Client: The target is a DUF2808 domain-containing protein from Cyanophyceae.

Target sequence: MIAGLSGIWLGSMALGGIARAVEVGDGSHRFEHPPALENISSSSHETGNWHDTHFFTIRLPKDAGEPLARVDIELQAPEMSPERSLEYQTNDSESFLGTQDNPGDSIDLASVSQNPNDGVVSVVFDTPISPGETVTLALSPERNPGMPGLYDFSVTAYADEDGQTGQVIGLDRLRLYGD

Starting minibinder: SRVDEAVKEVKELMKVAEKEEFWDKMNEIVEENGFSALPERLKPEVLELFEENPEALLISLRSFLEDMEEEAKQ

Modelled complex:
């Protein structure tokens, strides 16, 4: 059969047809215009706190092309500390539309899990988030890390809850202060 | 603001730079605008953002630079 999808069809992909059918190698969907991580914050900013909440705010553009089904959150290895990975109380996780400063309606989560091997937290929405929304994930660590400093997070978004390949949507830092 | 200027210059860099040179040139811009370079451990994710999600890269960069500016309080 003729392979008519060569370089001549780049214009067609830009005009939608083939680009709309573009899937990663495992059949997963990709955002046309992916979400962006807007902010990471904490309720306390205190090292060693047993009652802190970490907020991850994500904006999904109106022209995203896909709803947001899942978010993976990874704490990068801290420069300053050999301390163990950050553990979240995943059963206490919450989500809501809007931001920490201007929260909207609560969003139901289908699951929240943390992989014990790499510490990655996976948040799956019960109903994928519609394009044009801002969503905030509220994750509760069992305890904040003990060392003051900057804790870097990488956040990846998926259009499919089962997708193996996501799109990185941001890097940001959470600053924790010591007493 | 110097954050605005740095982000604007990186946005212009993204139009012409190749992946292999982007990290070093981005950090030159950051340093020329009075900030510390981004930590080396972030390079793989920054390069993935450069290739696949440039708008998110600019947002992430702005957040890093705003944090650095907050740290530099007189």

Consultant: All structures and binding outcomes here are computed predictions, not measurements.

Client: Does changing the binder's I to M at position 59 impair binding?

Consultant: Yes, predicted binding is severely impaired. I59, in helix 4, only grazes the target's A36, L37, E38 and R59, yet the mutant cannot be placed confidently. Such slight contacts do not explain the loss.

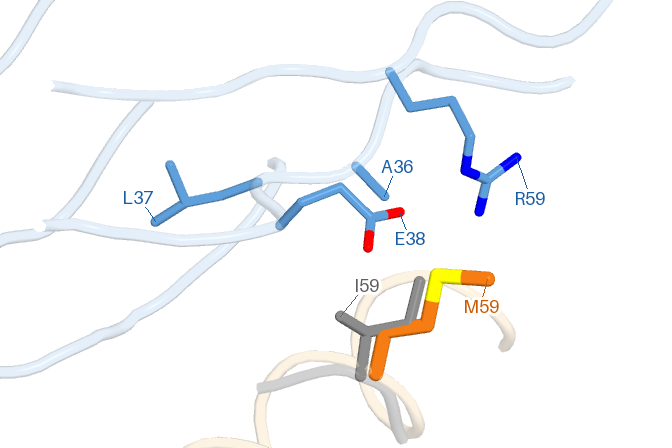
I to M at position 59, overlaid on the parent pose near target A36, L37, E38 and R59, with the old side chain gray, the new orange and target residues blue. These views use one predicted model apiece and draw its polar contacts as dashes; the text counts only contacts that most of the models share.

Client: Is the mutant with L to I at position 38, E to Q at 48 and S to K at 63 the better binder?

Consultant: Yes, it is predicted to be far better and becomes the parent sequence. Loop position 38 makes no lasting target contact either way, and position 48, in helix 3, stays against target V168. In helix 4, S63 hardly reaches target D172, whereas K63 lies against it and hydrogen bonds to target N39. A long, positive side chain plausibly suits that acidic spot, but the three changes share the credit.

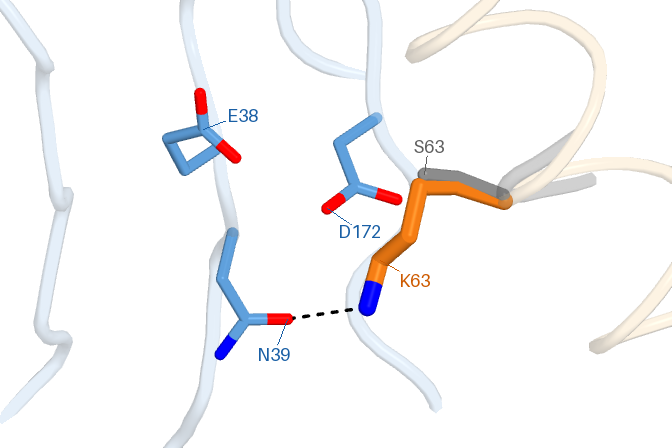
S to K at position 63, with target E38, N39 and D172.

Client: What does Q to N at position 48 do to complex formation?

Consultant: Complex formation is predicted to be disfavoured, so Q48 stays. Both amides rest on target V168. Asparagine is one carbon shorter and may fit less snugly, though the contacts show no clear difference.

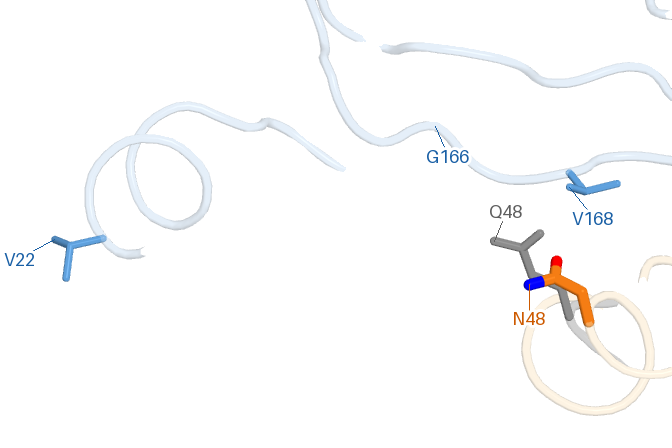
Q to N at position 48, with target V22, G166 and V168.

Client: With R to Y at position 41, does the binder hold the target more tightly?

Consultant: Yes, it is predicted to bind more tightly, and Y41 is carried forward. In the parent sequence, R41 in helix 3 touches target P78 and hydrogen bonds to the backbone of target Q76. Tyrosine lies against target Q76 and D152 and hydrogen bonds to the latter. A broad ring with a polar tip seems to suit this patch.

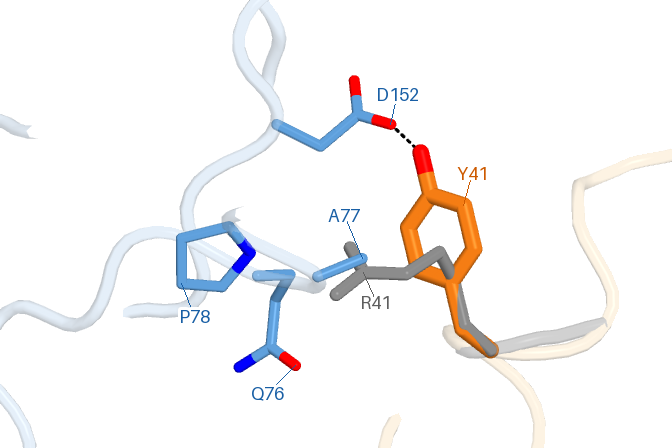
R to Y at position 41, with target Q76, A77, P78 and D152.

Client: How would you characterise L to M at position 49 together with D to S at 67?

Consultant: Predicted binding improves, and both changes join the parent sequence. L49, in helix 3, touches the target strand from V168 to L171, while methionine touches only V168 and L171. In helix 4, S67 keeps the contact with target R173 but gives up aspartate's salt bridge to target R175. Meanwhile, binder Q48 gains a hydrogen bond to the V168 backbone. Flexible methionine might let the helix settle better, but neither change is tested alone.

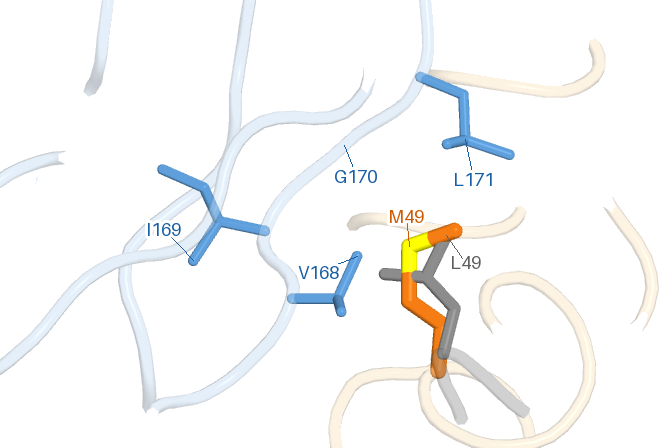
L to M at position 49, with target V168, I169, G170 and L171.

Client: Does S to V at position 67 impair binding?

Consultant: Yes, predicted binding drops sharply, so S67 stays. Valine loses serine's contact with target R173, and the binder shifts, pulling its Y41 off target P78 and its L42 off target Q76. A branched, nonpolar side chain probably suits this charged surface less than serine or aspartate does.

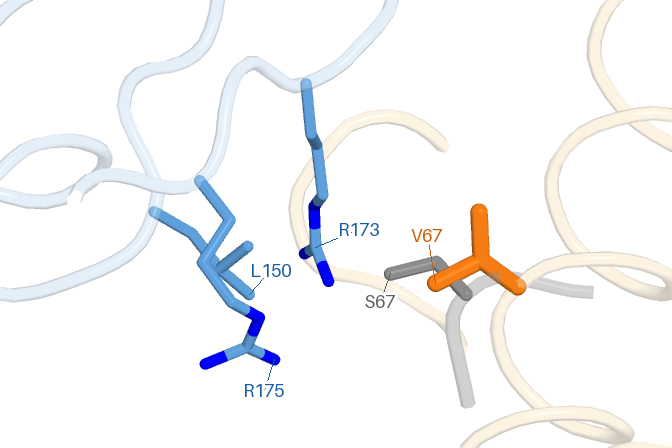
S to V at position 67, with target L150, R173 and R175.

Client: Is the mutant with Q to E at position 48 and M to L at 49 the better binder?

Consultant: No, it is predicted to be far worse, with no reliable placement on the target. Both changes restore starting residues. Glutamate lacks the amide hydrogens Q48 can offer the backbone of target V168, and leucine is less pliable than methionine against target V168 and L171. Either could matter, although the starting design accommodates both.

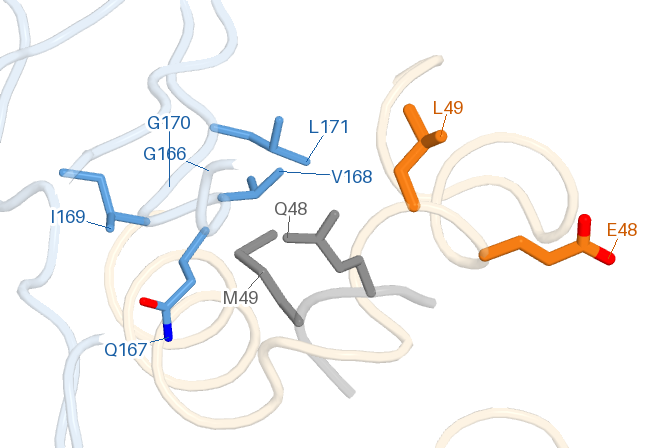
Q to E at position 48 and M to L at 49, overlaid on the parent pose beside target G166 through L171.

Client: What is the outcome for complex formation of Q to Y at position 48 plus S to Y at 67?

Consultant: It is predicted to be strongly disfavoured, and no convincing complex emerges. Large rings replace the amide bonded to target V168 and the small serine against target R173. Crowding is plausible at either site, but the blame cannot be assigned.

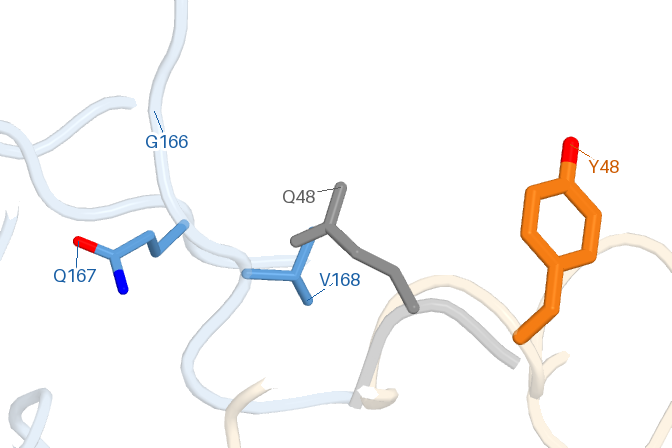
Q to Y at position 48, with target G166, Q167 and V168.

Client: Does combining L to F at position 42, Q to E at 48 and S to T at 60 tighten binding?

Consultant: No; predicted binding is much weaker, and the binder's position becomes uncertain. In the parent sequence, L42 in helix 3 touches target Q76 and L171, while Q48 and helix 4's S60 hydrogen bond to the target backbone at V168 and L171, respectively. Extra bulk at 42 or 60, or the charge at 48, could disturb that fit.

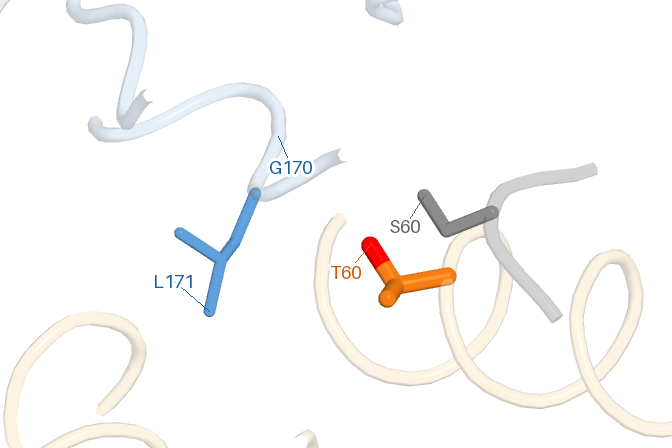
S to T at position 60, with target G170 and L171.

Client: How do you characterise Y to R at position 41, L to R at 42 and E to R at 52?

Consultant: Predicted binding is heavily impaired. R41 and R42 both form salt bridges to target D152, but R41 gives up tyrosine's packing and sits near the positive target R173. In helix 3, R52 swaps a salt bridge with target R30 for a like-charge encounter. Binder E45 and K63 also lose hydrogen bonds to target Q76 and E38, respectively. Repulsion and these losses may outweigh the contacts gained.

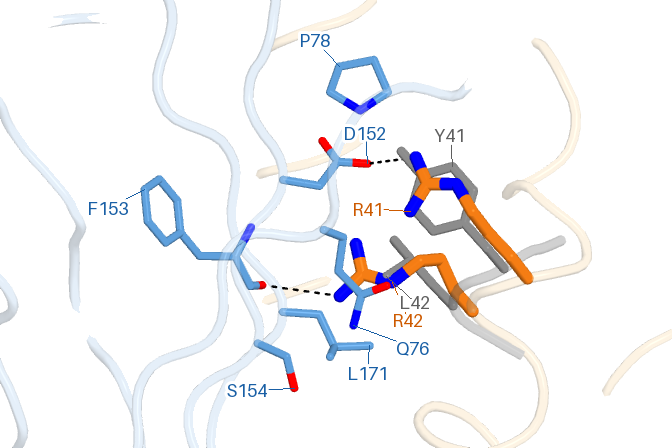
Y to R at position 41 and L to R at 42, with target Q76, P78, D152, F153, S154 and L171.

Client: Does P to N at position 39 impair binding?

Consultant: Yes, predicted binding suffers greatly, leaving no dependable pose. The binder's P39 only brushes target D152 and R173, so its contacts explain little. Proline's rigidity may instead shape the loop leading into helix 3.

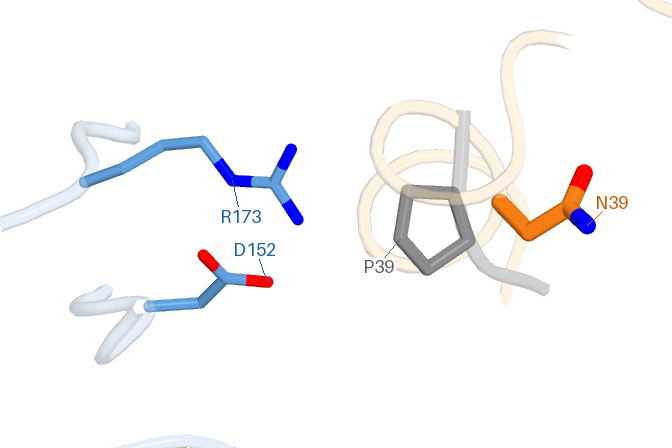
P to N at position 39, overlaid on the parent pose near target D152 and R173.

Client: Is the mutant with Y to R at position 41 and S to T at 60 the better binder?

Consultant: No, it is predicted to be much worse. T60 keeps serine's hydrogen bond and packing with target L171. R41 again pairs with target D152, but approaches target R173 and loses the ring's contacts with target Q76 and P78. Binder F64 also slips off target D172. This fits the earlier preference for tyrosine, though threonine may contribute.

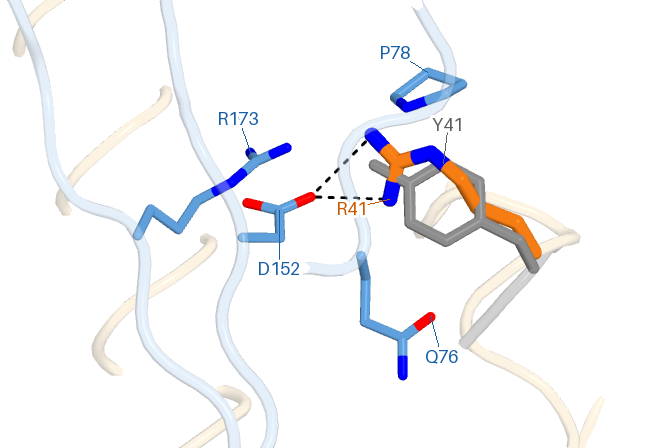
Y to R at position 41, with target Q76, P78, D152 and R173.

Client: What happens to complex formation with A to K at position 56 and M to Y at 68?

Consultant: It is predicted to be strongly disfavoured, with no trustworthy arrangement of the two chains. Both sites are in helix 4. A56 nestles against target A36 and I169, where a long, charged lysine may not fit. M68 scarcely meets target R173, but tyrosine's role cannot be excluded.

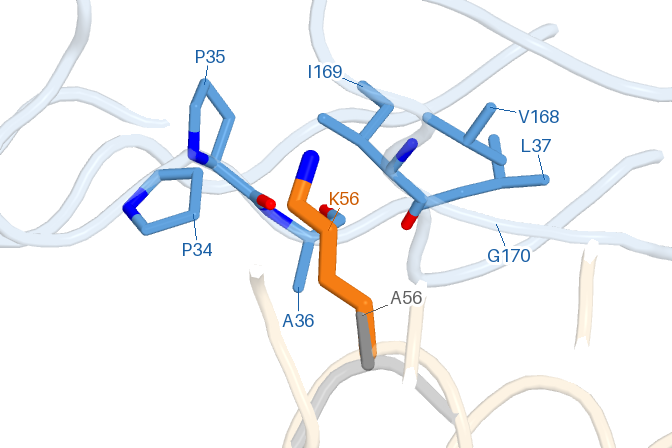
A to K at position 56, overlaid on the parent pose near target P34 through L37 and V168 through G170.

Client: Does L to N at position 42 make the binder bind more tightly?

Consultant: No, predicted binding is essentially unchanged, and L42 stays. Asparagine keeps the contact with target L171 and loses the one with target Q76, suggesting that this position need not be hydrophobic.

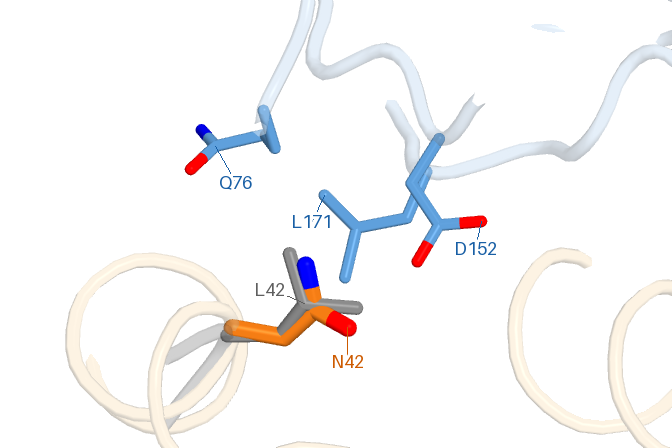
L to N at position 42, with target Q76, D152 and L171.

Client: How would you characterise N to I at position 53?

Consultant: Predicted binding is badly impaired, and the binder finds no assured position. N53, in the loop between helices 3 and 4, rests on target P34 and hydrogen bonds to the backbone of target P35 and V168. Isoleucine's side chain cannot make those bonds, which likely removes an anchor.

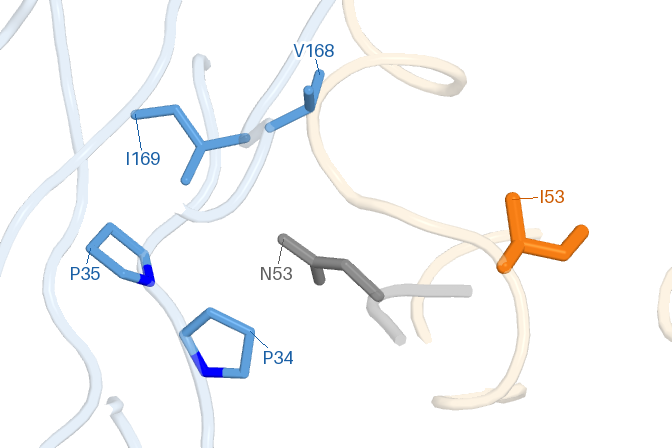
N to I at position 53, overlaid on the parent pose near target P34, P35, V168 and I169.

Client: Which design is best overall?

Consultant: The current parent sequence, carrying I38, Y41, Q48, M49, K63 and S67. It is predicted to bind far better than the start, with a confidently modelled interface.

Final sequence: SRVDEAVKEVKELMKVAEKEEFWDKMNEIVEENGFSAIPEYLKPEVLQMFEENPEALLISLRKFLESMEEEAKQ

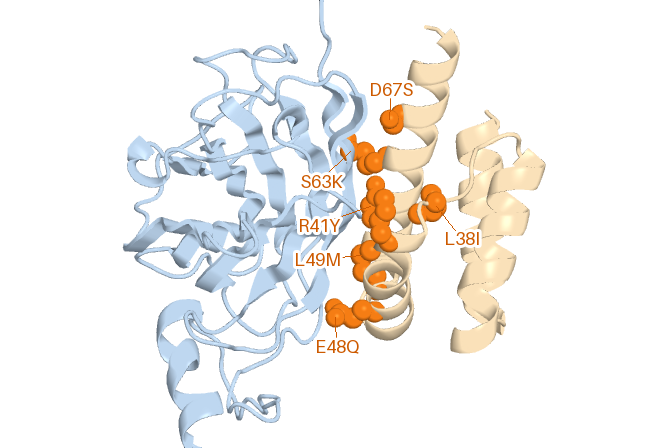
The final complex, with the target pale blue, the binder pale orange and side chains that differ from the start as orange spheres.

Client: What does this target want from a binder?

Consultant: The predictions favour covering the target strand from V168 to R173 with binder M49, small A56 and aromatic F64, while polar Q48, N53 and S60 hydrogen bond to its backbone. They favour tyrosine at 41, against target Q76, P78 and D152, and a small polar residue at 67. Binder E52, K63 and E71 complement the charges of target R30, D172 and R175. Position 42 accepts leucine or asparagine.

Single changes argue for keeping P39 and I59 despite their slight contacts, and against asparagine at 48, isoleucine at 53 and valine at 67. Less certainly, since the changes come in combination, the predictions discourage bulk at 48 or 56 and positive charge facing target R30 or R173.